# A nanobody against a DUF6966 domain-containing protein

The target was a DUF6966 domain-containing protein from Actinomycetes, possibly a single domain of it.

Target sequence: MTDPDFDARLARLINSLDETVNLLLNHGESHWFKWATSCRAALHNNDAAAFDRALGAFGGMGTFNDLWILRVNGHAVEPDQESTVNERLTELRSLIWDDAMALRHELRASS

Starting nanobody, numbered sequentially along the chain: QVQLVESGGRLVQTGGSLRLSCAASGDISSADLMGWFRQAPGKEREFVAAIIDDDLIIYYADSVAGRFTISRDNAKNTVALQMNSLKPEDTAIYYCAAFRSPGRFRQAQYWGQGTQVTVSS

Predicted starting complex, target first:
Amino acid sequence: MTDPDFDARLARLINSLDETVNLLLNHGESHWFKWATSCRAALHNNDAAAFDRALGAFGGMGTFNDLWILRVNGHAVEPDQESTVNERLTELRSLIWDDAMALRHELRASS
Amino acid sequence: QVQLVESGGRLVQTGGSLRLSCAASGDISSADLMGWFRQAPGKEREFVAAIIDDDLIIYYADSVAGRFTISRDNAKNTVALQMNSLKPEDTAIYYCAAFRSPGRFRQAQYWGQGTQVTVSS
Repeated sequence: MTDPDFDARLARLINSLDETVNLLLNHGESHWFKWATSCRAALHNNDAAAFDRALGAFGGMGTFNDLWILRVNGHAVEPDQESTVNERLTELRSLIWDDAMALRHELRASS
Repeated sequence: QVQLVESGGRLVQTGGSLRLSCAASGDISSADLMGWFRQAPGKEREFVAAIIDDDLIIYYADSVAGRFTISRDNAKNTVALQMNSLKPEDTAIYYCAAFRSPGRFRQAQYWGQGTQVTVSS
């Protein structure tokens, strides 16, 4: 059952990154969009570094964790949408981190 | 200071083609991301296509991939969207947008007024 679990988690990570790309583009966040598309491309190319690339946005930097989609930051968002958008972004950050961590662990354990 | 002007929106038949154009003027000749968004009545605005970092990255929404092509003419400072195999679901106001971020916490955004595309059955 390990193969189906790995494949399911990988598919979920890809889906979470796809939704993140769309959220960032829809709200005009160009800096983190470039990171998200880089991660997605690495996963589609079966690049083993994809998980490290995704996790790099969280470790030590905190910058993706500090991202808020706000009109005052120059994002395409109305004030009454800010709470909903940022709640979803927070969920996506958690999903990406959890799945990338687990997949990287499983990959390193296959020695 | 920066102005974006869309043109080319009109009524077309299902299966038809249409080309939208976006001319940029003012102090910004290019941005980190230039692209197209659309909004159908009663729906949230959605991303369609973008050119990032001077054509290094081109990205399409899944709903338009293979049917739409974004391109840039640097000499005319314009971005175009070629739309083929149009469907009624493509009916929307199409907006040109540009985003410039000199740093990770600050950016400017620019939007056109929109151009109506209507795809009839």

All structures and binding outcomes here were computed, and no affinity measurement backs them.

## CDR3 and the neighboring loops

The first candidate changed D to H at position 32, F to T at position 99 and S to L at position 101. It was predicted to bind less well than the starting nanobody. The binder's F99 had rested against target G28, while D32 and S101 only grazed target S30. Threonine offers less nonpolar surface than phenylalanine, but the candidate could not be placed reliably on the target, so the cause stayed uncertain.

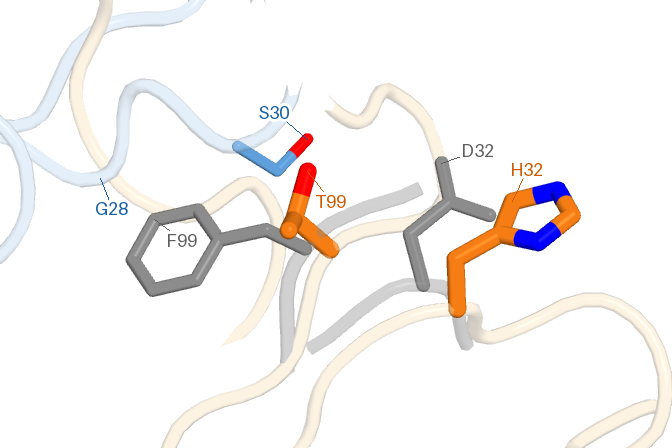
F to T at position 99 and D to H at position 32, overlaid on the parent pose near target G28 and S30, with old side chains gray, new ones orange and target residues blue. The close-ups each come from a single predicted structure, whose polar contacts are dashed; some don't hold up in repeat predictions, and the text doesn't count them.

The next candidate combined D to S at position 53, F to L at position 99, S to R at position 101 and R to P at position 104. Computed binding went down. In the parent sequence, D53 formed a salt bridge with target K34 and R104 lay against target H31. Serine cannot supply that negative charge, a possible cost, although no dependable pose emerged to confirm it.

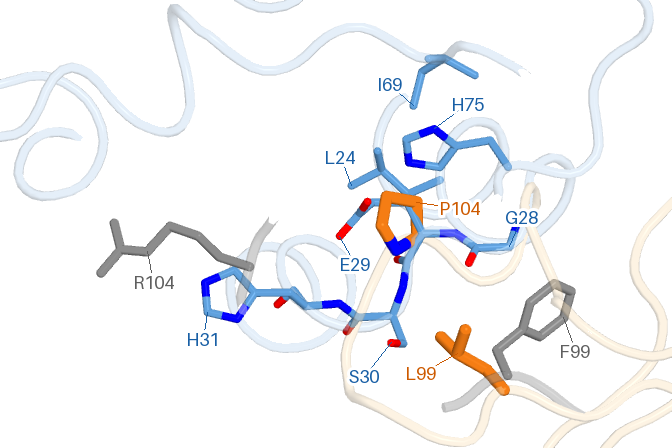
R to P at position 104 and F to L at position 99, overlaid on the parent pose near target G28, S30 and H31.

Three CDR3 mutations followed: F to L at position 105, Q to T at position 107 and Q to N at position 109. The candidate came out behind in the prediction. The binder's Q107 had hydrogen-bonded to the target backbone at G28 and G74, and Q109 at G74 and H75, while F105 brushed target N73. Shortening both glutamines together may have put that backbone out of reach, but the new placement was uncertain.

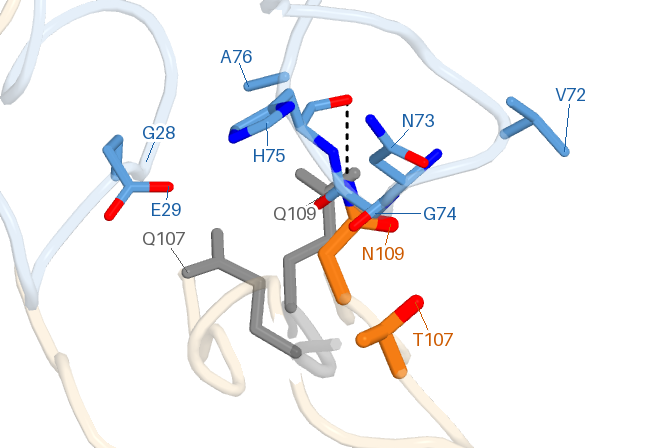
Q to T at position 107 and Q to N at position 109, beside target G28, G74 and H75.

Changing D to W at position 53, F to I at position 99 and R to P at position 104 was predicted to be harmful. The charge facing target K34 was again removed, and the side chains touching target G28 and H31 were replaced. With no trustworthy model of the complex, these effects could not be separated.

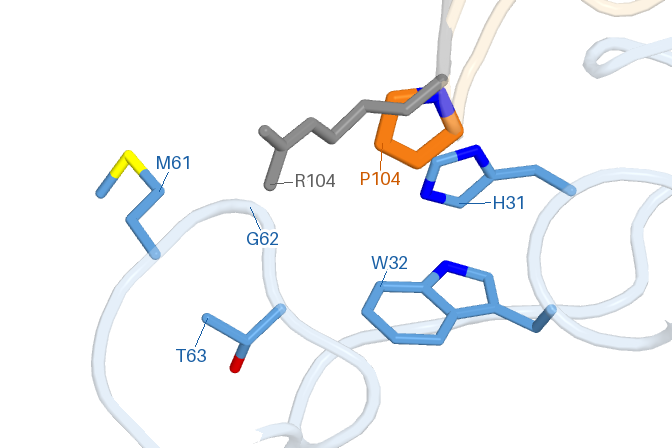
R to P at position 104, near target H31 and W32.

Another candidate carried I to V at position 52, P to L at position 102, R to P at position 104 and Q to N at position 109. Computed binding rose sharply, and this became the parent sequence. Where R104 had touched target H31, P104 packed against both H31 and W32, and its backbone hydrogen-bonded to W32. Proline stiffens a loop and offers a nonpolar ring, which may suit these aromatic neighbors.

The binder's V52 stayed on target F33 but lost K34, N109 stayed against target G74 without the earlier hydrogen bonds, and L102 made no lasting contact. Elsewhere, binder E44 met target Q81 and binder Q107 met target H75. Both P104 and N109 had appeared in unsuccessful candidates, so the gain belonged to the combination.

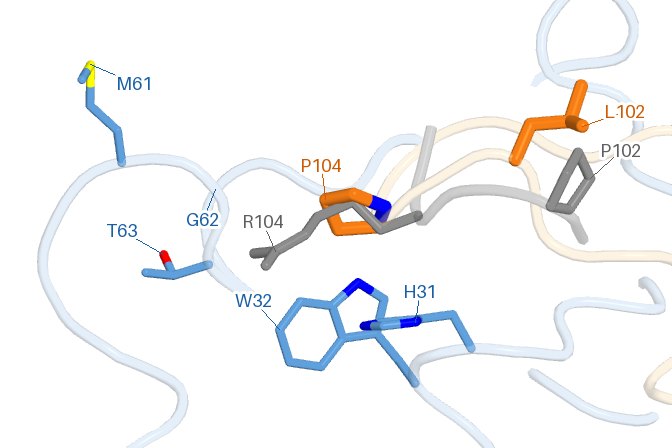
R to P at position 104 and P to L at position 102, with target H31, W32 and G62.

Next came F to M at position 99, F to G at position 105 and A to Q at position 108. These were predicted to boost binding and were carried forward. The binder's M99 kept the contact with target G28, and Q108, like the alanine, had no steady partner. F105 had by then been packing against target G62, D66 and L67, whereas G105 only skimmed nearby residues, including target W32, L67 and W68.

Removing the ring may have let the loop settle differently. Binder D32 gained a hydrogen bond to target S30, binder F37 reached target L25, and binder Q107 packed against target G28. In exchange, P104 lost its hydrogen bond, and binder E44 and F47 stopped packing against target Q81 and N26, respectively.

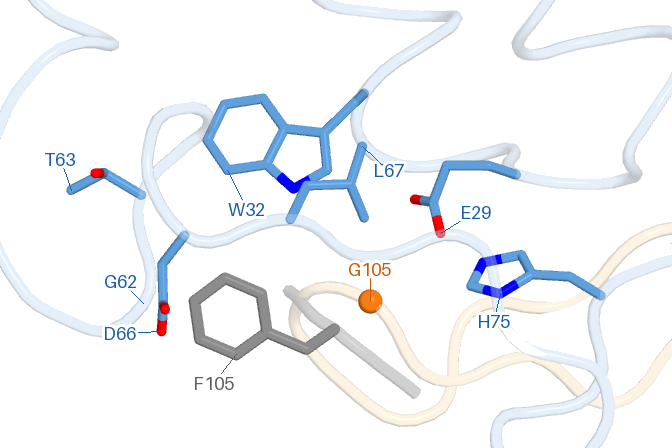
F to G at position 105, among target W32, G62, D66 and L67.

## CDR1, CDR2 and the target surface around F33

One candidate changed L to F at position 33, M to A at position 99 and S to K at position 101. It was expected to be a much weaker binder. The binder's L33 had sat against target F33, and M99 against target G28. A rigid ring could crowd the first site while alanine left the second underfilled, but no credible pose was available to test either idea.

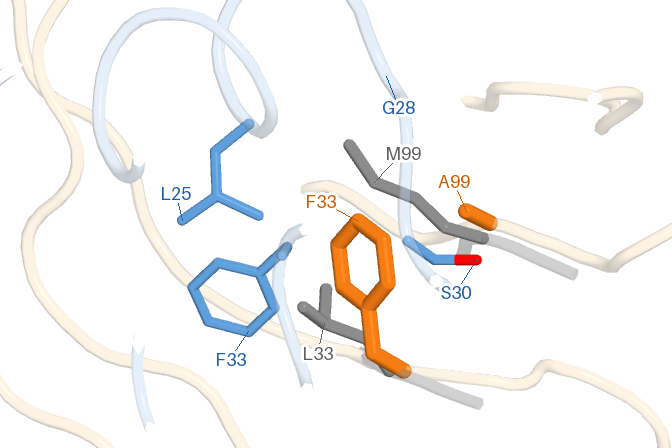
L to F at position 33 and M to A at position 99, near target L25, G28 and F33.

The following candidate took L to V at position 33, L to G at position 56 and G to N at position 103. It came out ahead in the prediction and became the parent sequence. The binder's V33 kept target F33 and added S30, suggesting that a compact nonpolar side chain fitted well, while positions 56 and 103 made no lasting contact before or after.

Binder M99 now reached target L25, and binder Y59 hydrogen-bonded to target T37 instead of R40, also leaving target V21. The salt bridge from binder D53 to target K34 disappeared, so that particular pairing was evidently dispensable.

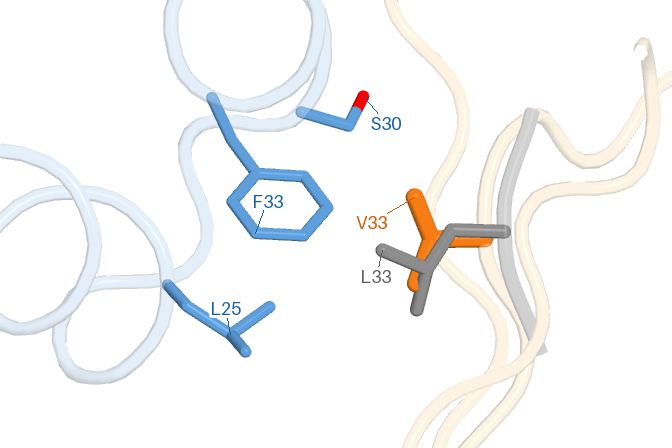
L to V at position 33, beside target L25, S30 and F33.

Four mutations were then combined: Y to F at position 59, S to K at position 101, G to N at position 105 and R to L at position 106. Computed binding fell steeply. The binder's Y59 had packed against target F33 and T37, and phenylalanine lacks the hydroxyl for the hydrogen bond to T37. Lysine also replaced the small serine lying against target H31. Either might have mattered, as might the CDR3 changes at 105 and 106, since the complex could not be modelled reliably.

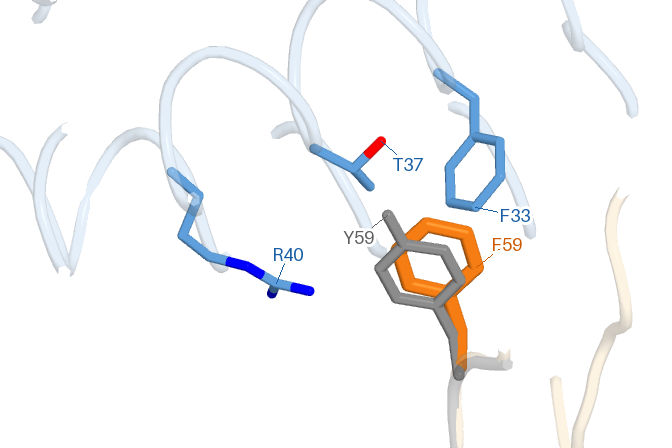
Y to F at position 59, overlaid on the parent pose near target F33, T37 and R40.

A further candidate changed I to T at position 57, I to T at position 58 and R to V at position 100. This was predicted to be harmless but no improvement, and the parent sequence was retained. Positions 57 and 58 had no steady target partner in either form, and V100 grazed target S30 as arginine had, which probably explains the tolerance. Binder M99 gained contact with target S30, while binder D32 stopped packing against target K34 and N109 lost its hydrogen bond to target G74.

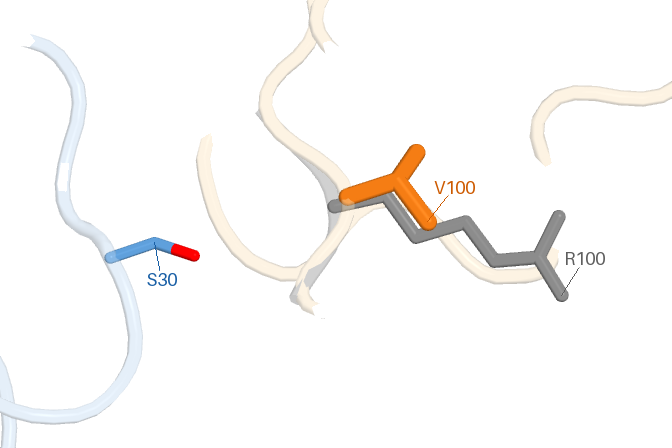
R to V at position 100, next to target S30.

Mutating D to E at position 32, Y to D at position 59, S to F at position 101 and N to Q at position 109 was predicted to diminish binding greatly. The binder's D32 had hydrogen-bonded to target S30 and paired with target K34, and N109 had bonded to the target backbone at G28 and G74. Lengthening both may have upset that geometry, and aspartate at 59 removed the ring facing target F33. No convincing pose remained to check this.

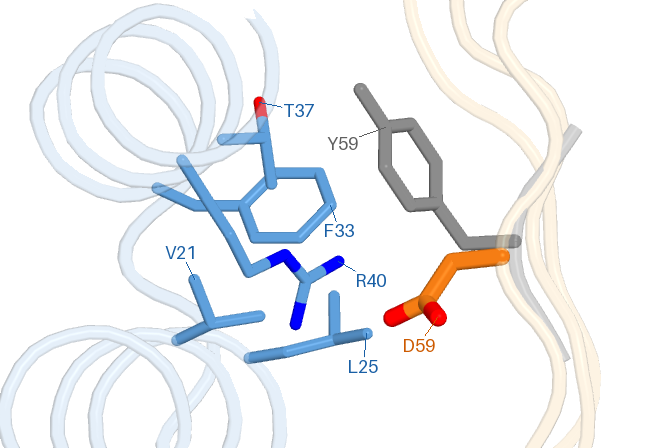
Y to D at position 59, overlaid on the parent pose near target L25, F33, T37 and R40.

The candidate with Y to R at position 59, R to M at position 100 and N to K at position 109 came out far behind in the prediction. Positive charges replaced both the ring on target F33 and the amide bonded to the target backbone. Arginine at 59 might also be repelled by target R40, though its placement was too uncertain to tell.

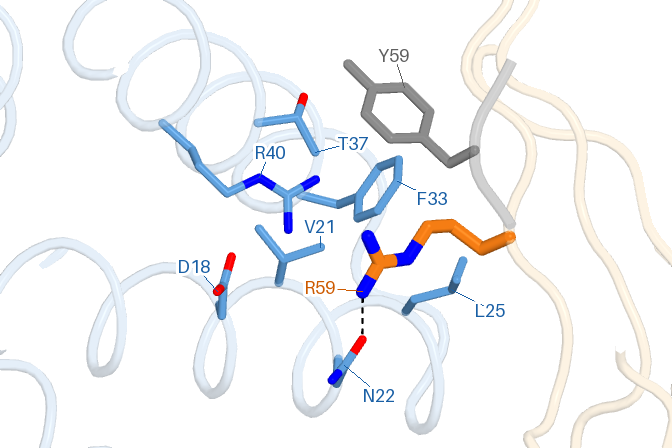
Y to R at position 59, with target F33, T37 and R40.

## CDR3 and the target stretch from G28 to K34

Next were S to Y at position 101, R to H at position 106 and Q to R at position 107. Together they were predicted to be very harmful. The binder's Q107 had linked two target segments, hydrogen-bonding to G28 and S30 and, backbone to backbone, to N73. A glutamine side chain can both donate and accept hydrogen bonds, whereas arginine only donates. That difference, or tyrosine crowding target H31, may explain why no stable placement was found.

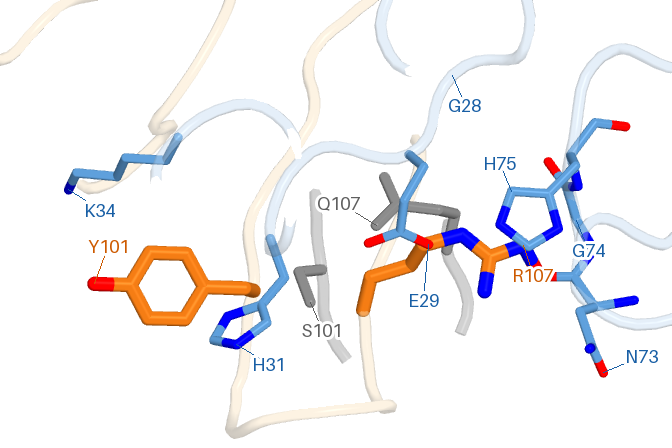
Q to R at position 107 and S to Y at position 101, near target G28, H31, N73 and G74.

Another candidate combined V to I at position 33, D to M at position 54, S to A at position 101 and G to P at position 105. Computed binding dropped a long way, leaving no reliable pose. Methionine removed the salt bridge from binder D54 to target K34, and proline restricted a flexible point in CDR3. These were plausible causes, though the subtler changes beside target F33 and H31 could not be excluded.

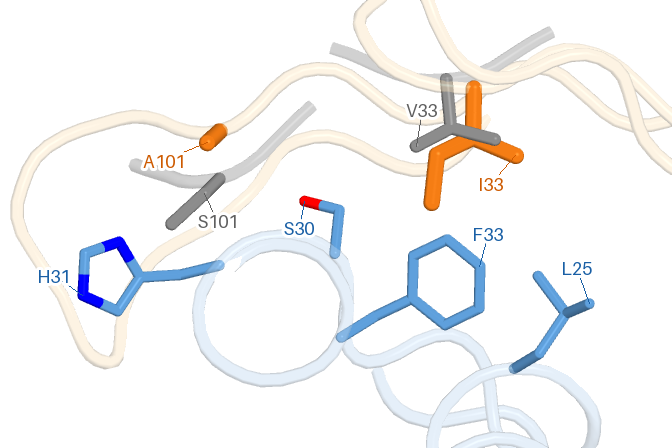
V to I at position 33 and S to A at position 101, beside target S30, H31 and F33.

With D to N at position 32, A to D at position 50 and R to K at position 106, the next candidate was expected to be a far weaker binder. Asparagine kept aspartate's shape but not the charge that paired with target K34. Position 50, which had brushed target L25, now placed a charge near that nonpolar side chain. Both looked unfavorable, but the binding mode was unresolved.

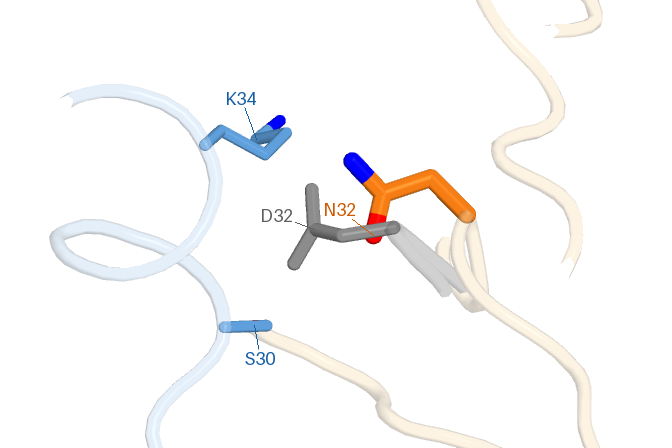
D to N at position 32, overlaid on the parent pose near target S30 and K34.

Changing D to M at position 32, D to Y at position 54 and G to P at position 105 sent computed binding sharply down. Both aspartates that paired with target K34 were gone. Their loss may have been costly, although the proline confounded that reading and the candidate had no well-defined pose.

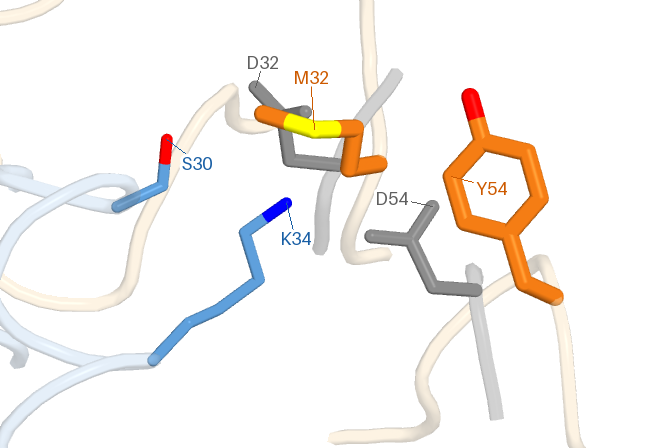
D to M at position 32 and D to Y at position 54, overlaid on the parent pose near target S30 and K34.

A candidate with V to D at position 52, R to S at position 100 and G to E at position 105 was predicted to bind much more weakly. The binder's V52 had packed against target F33 and K34, and G105 lay close to target E29 and L67. Acids could be poorly accommodated beside an aromatic ring or another acid, but the modelled complex was too doubtful to show this.

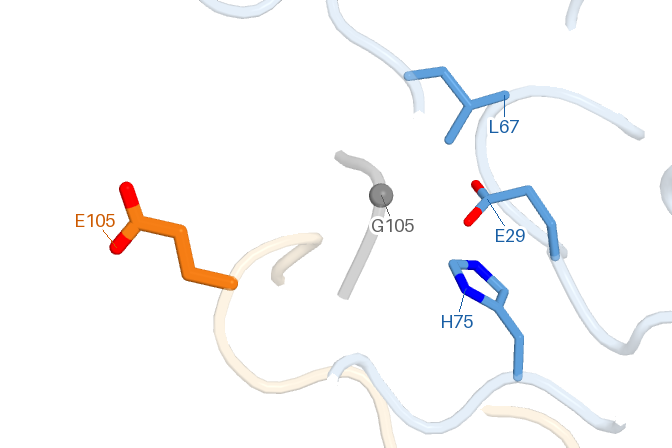
G to E at position 105, near target E29, L67 and H75.

## What the predictions favor at this interface

The best design was the parent sequence that emerged from the mutations at positions 33, 56 and 103. It also carried V52, M99, L102, P104, G105, Q108 and N109. It was predicted to bind far better than the start, with moderate confidence in its interface.

Final sequence: QVQLVESGGRLVQTGGSLRLSCAASGDISSADVMGWFRQAPGKEREFVAAIVDDDGIIYYADSVAGRFTISRDNAKNTVALQMNSLKPEDTAIYYCAAMRSLNPGRQQNYWGQGTQVTVSS

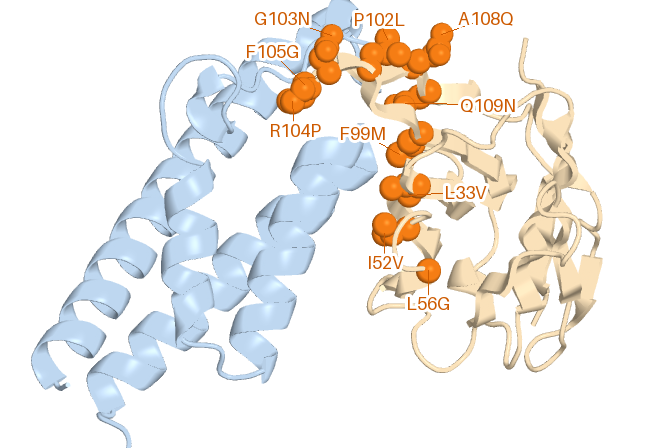
The final complex, with the target pale blue, the binder pale orange and side chains that differ from the start shown as orange spheres.

The predictions favored nonpolar cover for target L25 and F33. Binder F37, F47 and M99 covered L25, while compact valines at 33 and 52 met F33 alongside Y59, which also hydrogen-bonded to target T37. Target K34 was matched by aspartates at binder positions 32 and 54.

In CDR3, they favored a small serine at 101 against target H31, proline at 104 against target H31 and W32, and glycine at 105. Neutral amides at 107 and 109 hydrogen-bonded to the target backbone around G28 and G74. Binder positions 57, 58 and 100 tolerated the changes made to them together.

Every candidate received several mutations at once, so the cautions apply to combinations. The predictions disfavored sets that removed the acids at binder positions 32 or 54, put charges at 50, 52 or 59, replaced S101, enlarged G105, or exchanged the amides at 107 and 109 for basic side chains.